# A nanobody against a bacterial TfoX domain

The surface this nanobody covers on its target, a bacterial TfoX N-terminal domain-containing protein, is a patch of strands and loops rich in methionines and aromatic rings, with a few charged side chains among them.

Target sequence: MSRQFADHICDVLSPLGPVTARAMFGGFGIYLDGLMFGLIAWDTLFLKADDGNRAMFEDAGAARFKPWEDRPMTMPYWEVPADVLEDGAQLCAWGRAAFDAALRTRKPKSKRTGKGRR

Starting nanobody: QVQLQESGGGLVMTGGSLRLSCAVSGRTFSIFAIAWFRQAPGKEREFVSGMSWIFGGTYSADSVKDRFTISRDKTKNTVYLQMNSLKPEDTAVYYCAAQEDIERPGITPPGVYDYWGQGTQVTVSS

The predicted pose of the binder on its target:
Amino acid sequence: MSRQFADHICDVLSPLGPVTARAMFGGFGIYLDGLMFGLIAWDTLFLKADDGNRAMFEDAGAARFKPWEDRPMTMPYWEVPADVLEDGAQLCAWGRAAFDAALRTRKPKSKRTGKGRR
Amino acid sequence: QVQLQESGGGLVMTGGSLRLSCAVSGRTFSIFAIAWFRQAPGKEREFVSGMSWIFGGTYSADSVKDRFTISRDKTKNTVYLQMNSLKPEDTAVYYCAAQEDIERPGITPPGVYDYWGQGTQVTVSS
Repeated sequence: MSRQFADHICDVLSPLGPVTARAMFGGFGIYLDGLMFGLIAWDTLFLKADDGNRAMFEDAGAARFKPWEDRPMTMPYWEVPADVLEDGAQLCAWGRAAFDAALRTRKPKSKRTGKGRR
Repeated sequence: QVQLQESGGGLVMTGGSLRLSCAVSGRTFSIFAIAWFRQAPGKEREFVSGMSWIFGGTYSADSVKDRFTISRDKTKNTVYLQMNSLKPEDTAVYYCAAQEDIERPGITPPGVYDYWGQGTQVTVSS
């Protein structure tokens, strides 16, 4: 996994605005306006989805990001198909949809007692 | 919720070694990353070293990256900090912290960590 891939993704998505990649342990988060809408792990780009854009991933047969092999945990990030990744216009369209999903599902920080729950 | 318990602190001579342990309990599969912080008297809490609980990636502060190694034992839900070549400036209370919200930006700010242990004292003498 390399910073070069993350930088490339941000460059391709630049029509959306000042998209940045921020390092995380073992990967990168992809952000616009302080909101994460993509994630890079294992040299693979995943984009955020909710009910509004999930069908595009399902129709493409894309896998959902599963950080645990031995547990039922999943996250609302889906693998971007290779043909989308190689087409800048398509990647921007999918990235826009992912950012819109992130906006629709953004939760205010209301759990001030710091306790579990998600 | 998640609970963190540090152990392994103590007094050690300059040049010595210690291994700190952070036992993680509760809803451990909700944890994305575990990190060690330290706080010396009169100073801000500072990031030392951290790792993904999921992906295995690690990151250490420049001041310790050649001397400290973070690791985990997945079977015990435990994260270790191996500290070698200790110096007096490493004297601090060491805290274990857990990050649950992968979408919060940053690795090193204390504010991105949701759960904290109570700390273990490390004292490095001449």

Numbering runs sequentially along each chain, without an antibody scheme. All structures and outcomes here are model predictions, untested by experiment.

At the start, the binder's A33, F47, S52, Y59 and I107 surround the target's F25. Of the three binding loops, CDR1 reaches target M24 and R71, CDR2 lies against target W42, F65, P67 and W68, and CDR3 covers the strands, where its E103 pairs with target K48.

## The CDR1 and CDR2 side

What does F29Y, a hydroxyl added in CDR1, do?

Result: Predicted affinity is essentially unchanged, and the starting design remains the current lead. Either ring rests against target R71.

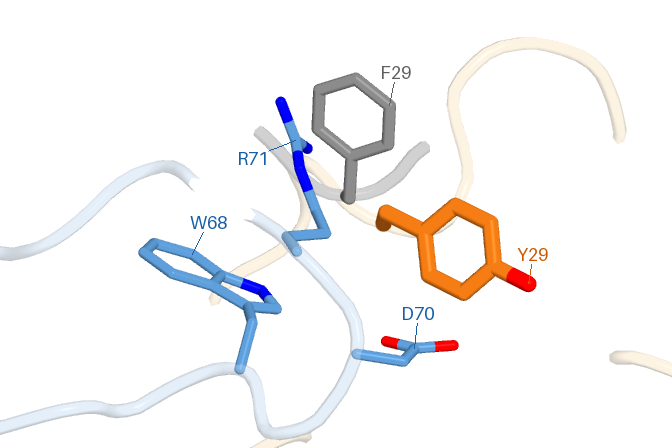
F29Y near target W68, D70 and R71, with the old side chain gray, the new one orange and target residues blue. These views use one predicted model apiece and draw its polar contacts as dashes; the text counts only contacts that most of the models share.

How does I54Y in CDR2 fare?

Result: The calculation has no clear preference, so the edit is set aside. Isoleucine touches target P67 and W68, while tyrosine meets W68 and R71 in a shifted pose.

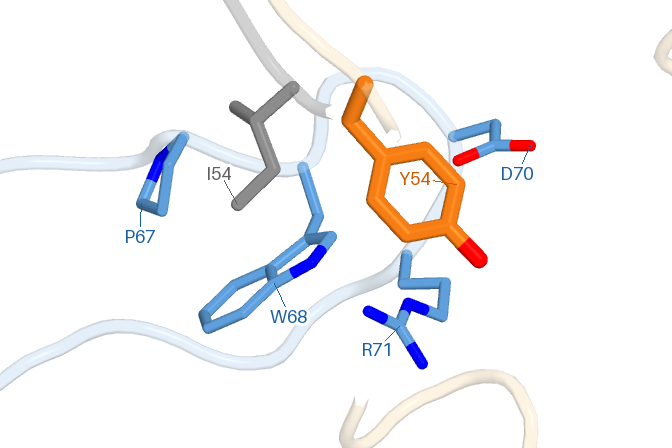
I54Y beside target P67, W68 and R71.

What about F55Y/R104L/I107T, across CDR2 and CDR3?

Result: Predicted affinity falls sharply. In the current lead, F55 lies against target G26, A41, W42 and F65, I107 covers target A23, M24 and F25, and R104 grazes target Y31. The variant cannot be placed reliably. Hydroxyls may suit those nonpolar contacts poorly, but no edit is isolated.

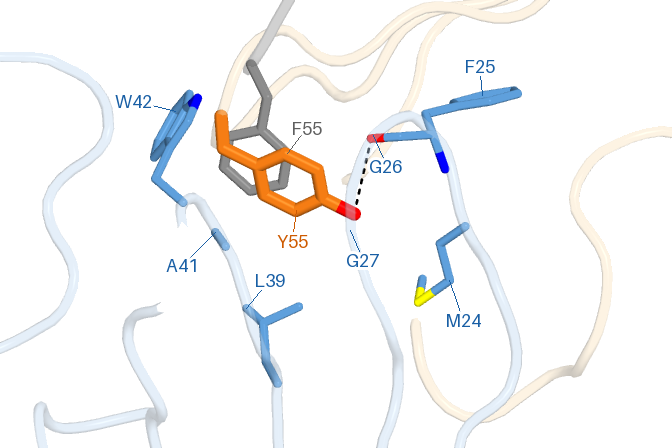
F55Y among target F25, G26, A41 and W42.

What happens with F29Y/I54Y/F55L?

Result: Predicted affinity rises, and this design becomes the current lead. Y29 stays on target R71, and Y54 adds R71 to the contacts with target P67 and W68. The smaller L55 keeps target G26, W42 and F65 but gives up A41. Target F25 gains binder F32 and loses its firm contact with Y59. Neither tyrosine helps alone, which suggests that the leucine or the combination is responsible.

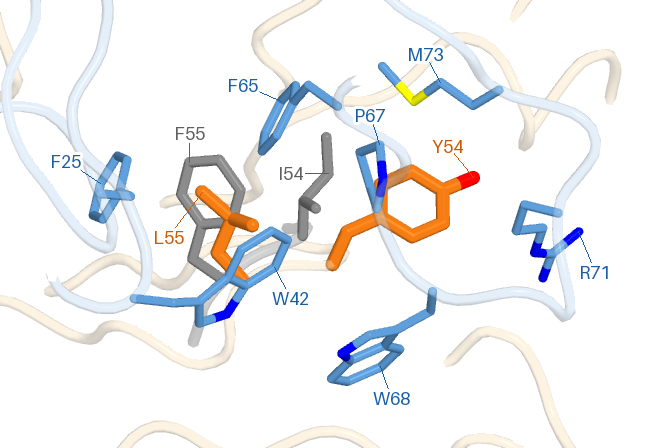
F55L and I54Y with target W42, F65, P67, W68 and R71.

## Around the target's F25

Where does G50Y/S52I/I102R take the design?

Result: It is strongly disfavored by the calculation, with no dependable pose. Before the edits, CDR2's small G50 and S52 sit by target F25, and CDR3's I102 touches target M75. Crowding the ring or putting charge against methionine could each be costly.

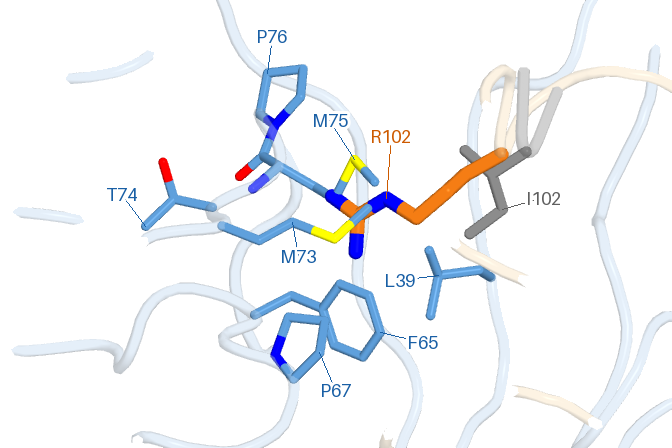
I102R, laid onto the earlier design's pose, near target L39, F65 and M75.

How does W53L/Y59M/Q99I/I107L compare?

Result: The calculation favors it, and all four edits join the current lead. In CDR2, W53 has no stable contact in the previous lead, whereas L53 lies against target E69 and forms a backbone-to-backbone hydrogen bond with it. M59 settles onto target F25, which Y59 only brushes. In CDR3, I99 loses a faint contact with target F25, and L107 keeps target M24 and F25 but not A23.

New backbone hydrogen bonds also link binder T28 to target R71 and binder Y54 to target W68. Closer pairing with this target loop may outweigh the lost packing, such as binder F32 on target F25.

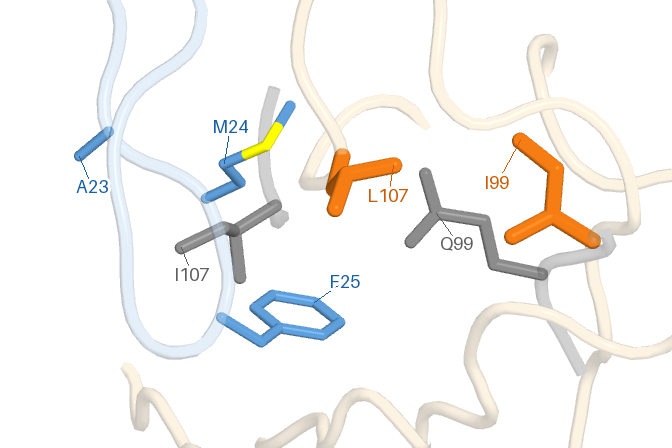
I107L and Q99I with target A23, M24 and F25.

What follows from I31T/Y54V/M59Y/L107Y, spanning all three loops?

Result: Predicted affinity falls. V54 retains target F65, P67 and M75 but loses R71 and the backbone bond to W68. T31 drops a slight contact with target R71, while Y59 and Y107 keep their predecessors' partners. The bonds from binder T28 and L53 also vanish, so looser loop pairing is a plausible cause.

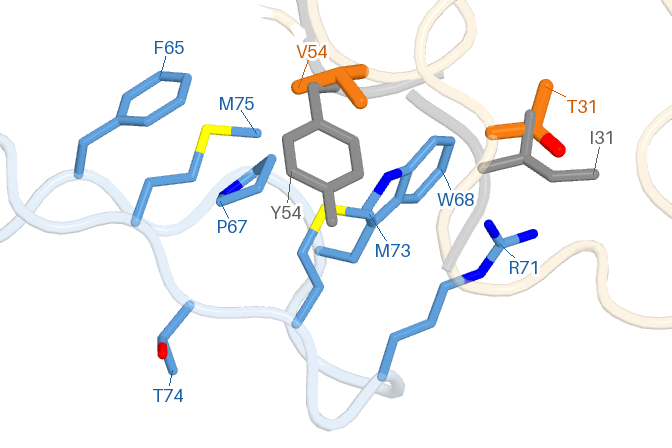
Y54V and I31T near target F65, P67, W68 and R71.

And Y29L/A35Y/G57N/Y113I?

Result: The fall in predicted affinity is large, and the new pose is uncertain. In the current lead, Y29 touches target P72 and has a backbone hydrogen bond with R71. Binder G57 bonds to the backbone of target F25, which A35 and Y113 skim. Larger residues at 35 and 57 might obstruct that approach.

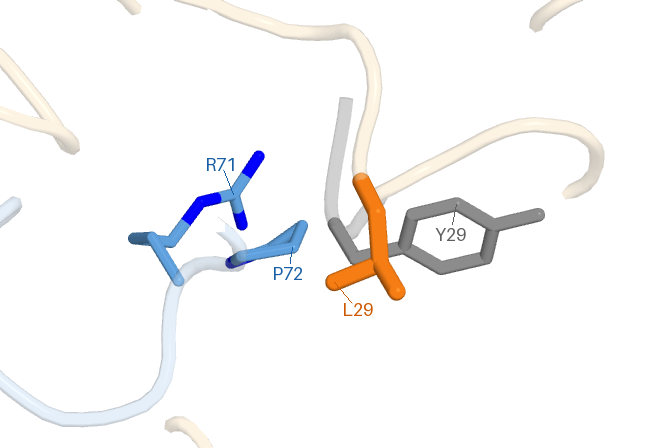
Y29L beside target R71 and P72.

What do the chemically modest edits I34V/G50S/G57S/I102L bring?

Result: Predicted affinity drops steeply. Beforehand, I34 and G50 lightly touch target F25, G57 bonds to its backbone, and I102 nestles among target M24, M36, L39 and M75. No trustworthy pose emerges to show which contacts suffer.

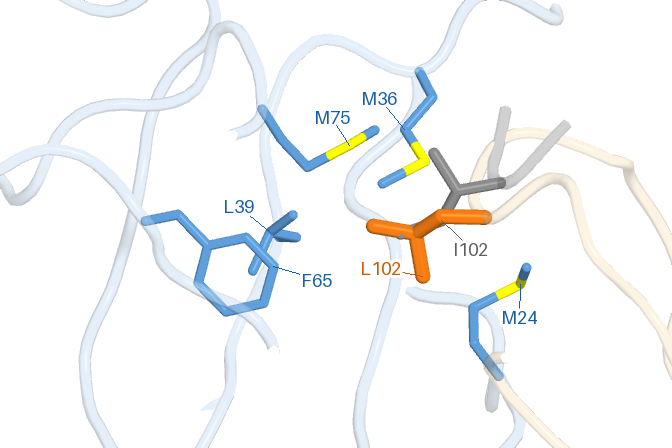
I102L among target M24, M36, L39 and M75.

## Along CDR3 and CDR2

Does G106D in CDR3 make a difference?

Result: It is heavily disfavored. Glycine grazes target R22 and Y31, while aspartate finds no lasting partner. Binder E103 gains a backbone bond to target Y31, but T28 and L53 lose theirs to target R71 and E69. The loop may need glycine's flexibility.

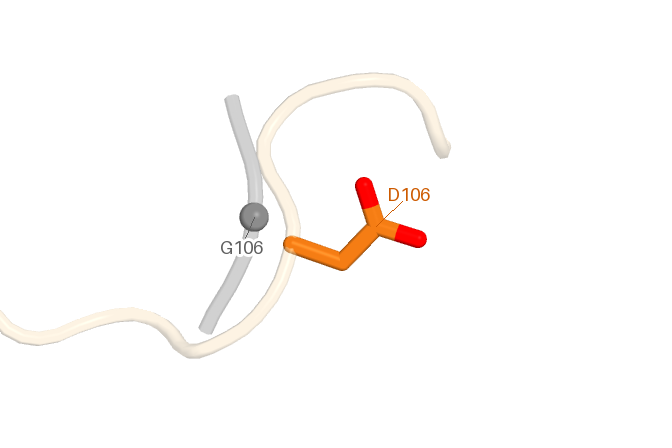
G106D, with no target residue close enough to draw.

What is the effect of G50L/L53G/Y54F/L107F?

Result: Predicted affinity declines, and the pose shifts. L50 presses on target F25 more fully than glycine, G53 loses target E69, and F107 keeps target F25 but not M24. F54 gives up the backbone bond to target W68 and moves toward M24, F25, L39 and A41. The new nonpolar contacts apparently fail to make up for the old arrangement.

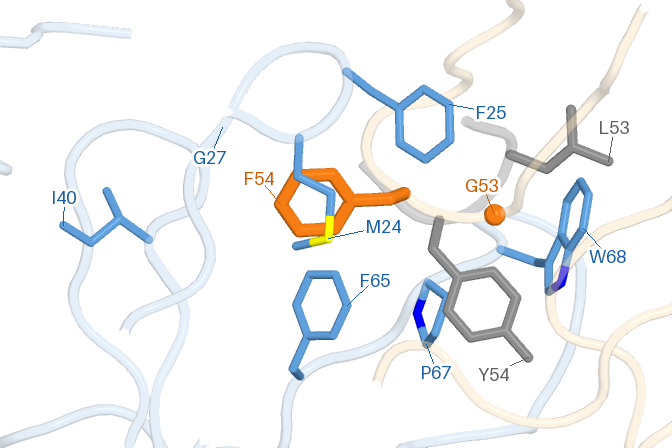
Y54F and L53G with target M24, F25, F65 and W68.

How does the calculation treat P109E in CDR3?

Result: The edit is favored and enters the current lead. Neither residue makes a steady contact with the target. Nearby, binder E103 gains a backbone bond to target Y31 as R104 loses one, and P105 settles against that ring. Binder Y29 and I102 release target P72 and M36, respectively. These exchanges do not clearly explain the gain.

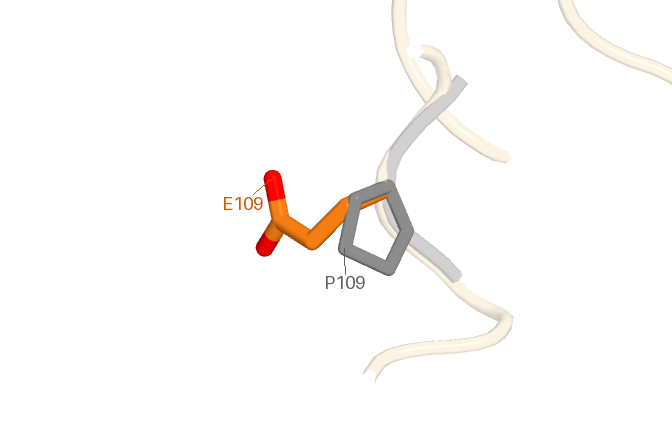
P109E, with no target residue within drawing range.

What if G57F puts a ring into CDR2?

Result: Predicted affinity falls a long way. Phenylalanine touches target F25, G26, G27, A41 and W42, but glycine's backbone bond to F25 is gone, as are the bonds from binder Y29 and L53. Extra contact seems a poor trade for backbone pairing.

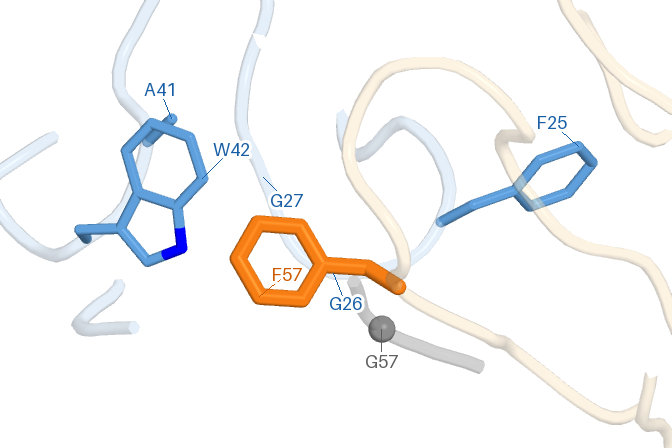
G57F against target F25, G26, G27, A41 and W42.

How about A33G/L53M/Y54R/L107F?

Result: The calculation strongly disfavors it. M53 and R54 both touch target W68, but the backbone bonds to target E69 and W68 disappear, and position 54 leaves target F65 and M75. G33 has less contact with target F25 than alanine, while F107 keeps leucine's partners. Arginine may be ill suited to this nonpolar site, though its share is unknown.

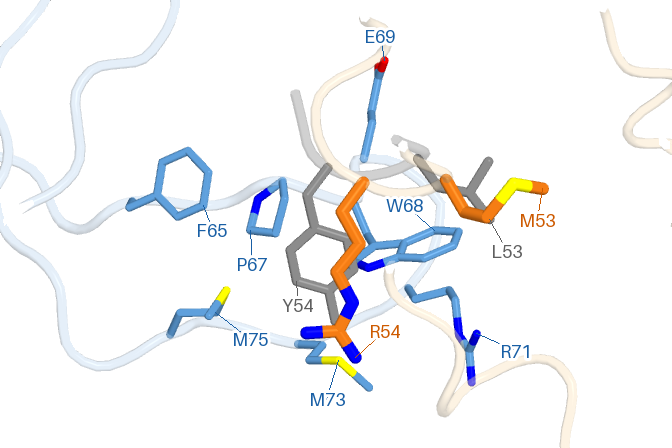
Y54R and L53M near target F65, W68, E69 and M75.

What does G50S do on its own?

Result: Predicted affinity falls markedly. Serine contacts target F25 more closely than glycine, but the binder's framework residue F47 loses that ring, and L55 and P105 lose target G26 and Y31. Even a small side chain appears to change how the ring is seated.

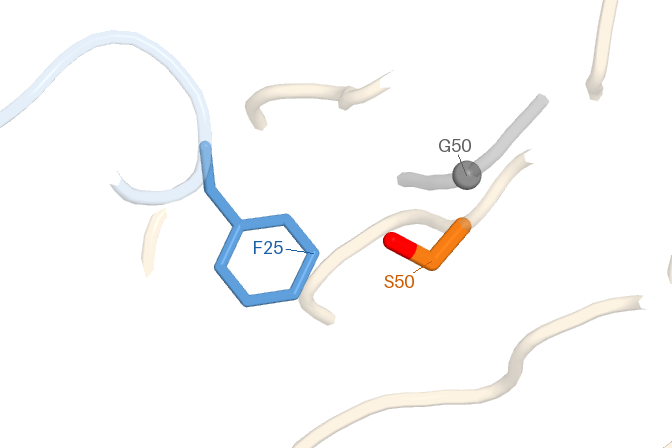
G50S beside target F25.

And G50K at the same position?

Result: Lysine is strongly disfavored too, leaving no reliable pose. Every design replacing G50 does worse, suggesting that glycine leaves room for target F25.

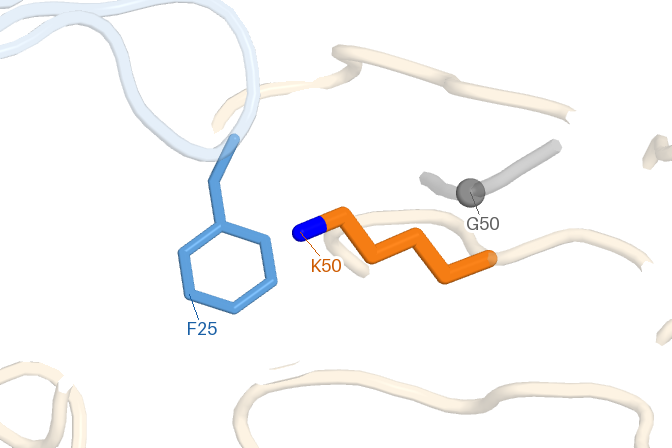
G50K beside target F25.

## CDR3 over the target's strands

What comes of M59K/D101E/P105L/P110G?

Result: Predicted affinity is much lower. E101 gains a salt bridge to target K107 where aspartate has no partner, but L105 loses proline's contacts with target R22 and Y31. K59 still touches target F25, and position 110 stays unengaged. The pose shifts and the backbone bonds of binder T28, Y29 and L53 break, perhaps outweighing the new charge pair.

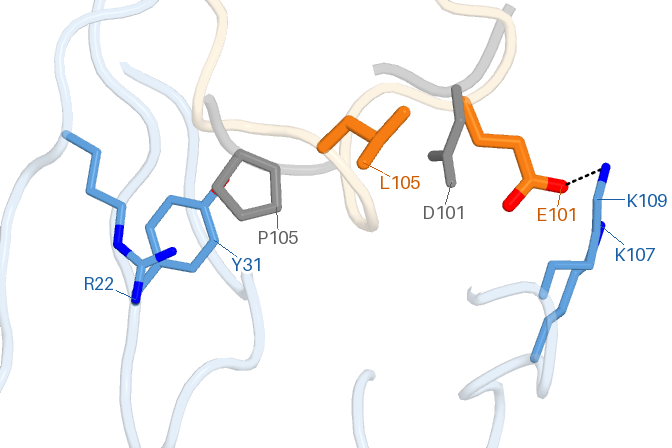
P105L and D101E with target R22, Y31, K107 and K109.

How does L53N/E103K/G106Q fare?

Result: Predicted affinity falls sharply, and the variant's placement is uncertain. In the current lead, E103 forms a salt bridge with target K48, hydrogen-bonds to Y31 and Y77, and touches M36. Lysine could repel K48, but the design also alters L53, which pairs with target E69, and G106, near target R22.

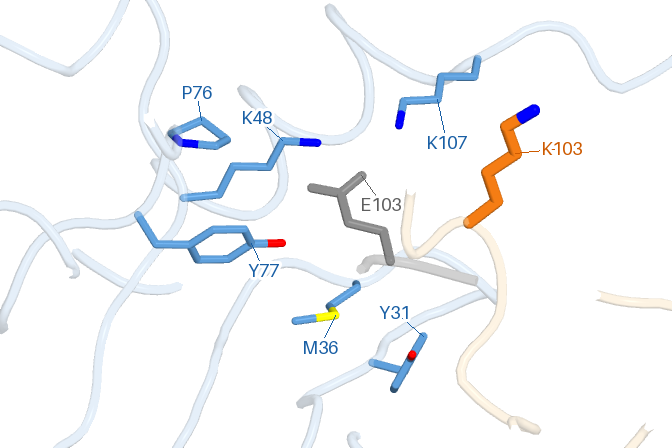
E103K, laid onto the earlier design's pose, near target Y31, M36, K48 and Y77.

## The whole interface

The best design carries F29Y/W53L/I54Y/F55L/Y59M/Q99I/I107L/P109E. Its predicted affinity is far above the start's, and its interface is modelled with moderate confidence.

Final nanobody: QVQLQESGGGLVMTGGSLRLSCAVSGRTYSIFAIAWFRQAPGKEREFVSGMSLYLGGTMSADSVKDRFTISRDKTKNTVYLQMNSLKPEDTAVYYCAAIEDIERPGLTEPGVYDYWGQGTQVTVSS

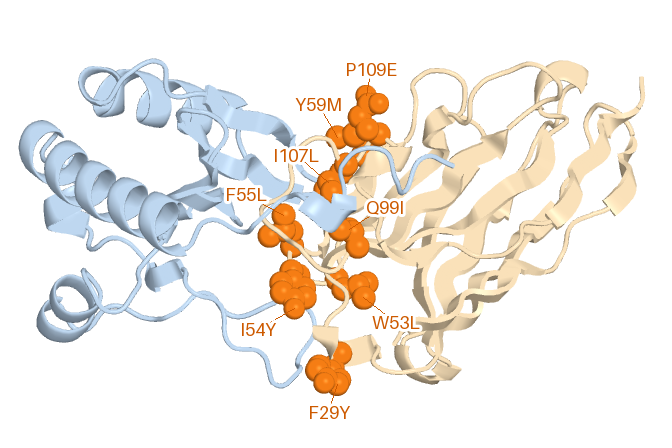
The final complex, with the target pale blue, the binder pale orange and side chains that differ from the start as orange spheres.

The predictions favor a roomy, mostly nonpolar cradle for target F25, built from binder A33, F47, S52, L55, M59 and L107, with glycine at 50 and 57. Along the target loop from F65 to M75, they favor leucine at 53, tyrosine at 54 and backbone hydrogen bonds involving binder positions 28, 29, 53 and 54. The binder's framework R72 adds a salt bridge to target E69. Over the strands, the favored design keeps a hydrophobic I102, an acidic E103 and a proline at 105, although none of these is varied alone.

The calculations argue against replacing glycine at 50 or 57, putting aspartate at 106, or adding contacts at the cost of backbone pairing. More tentatively, since the evidence comes from combined edits, they disfavor positive charge at 54, 102 and 103.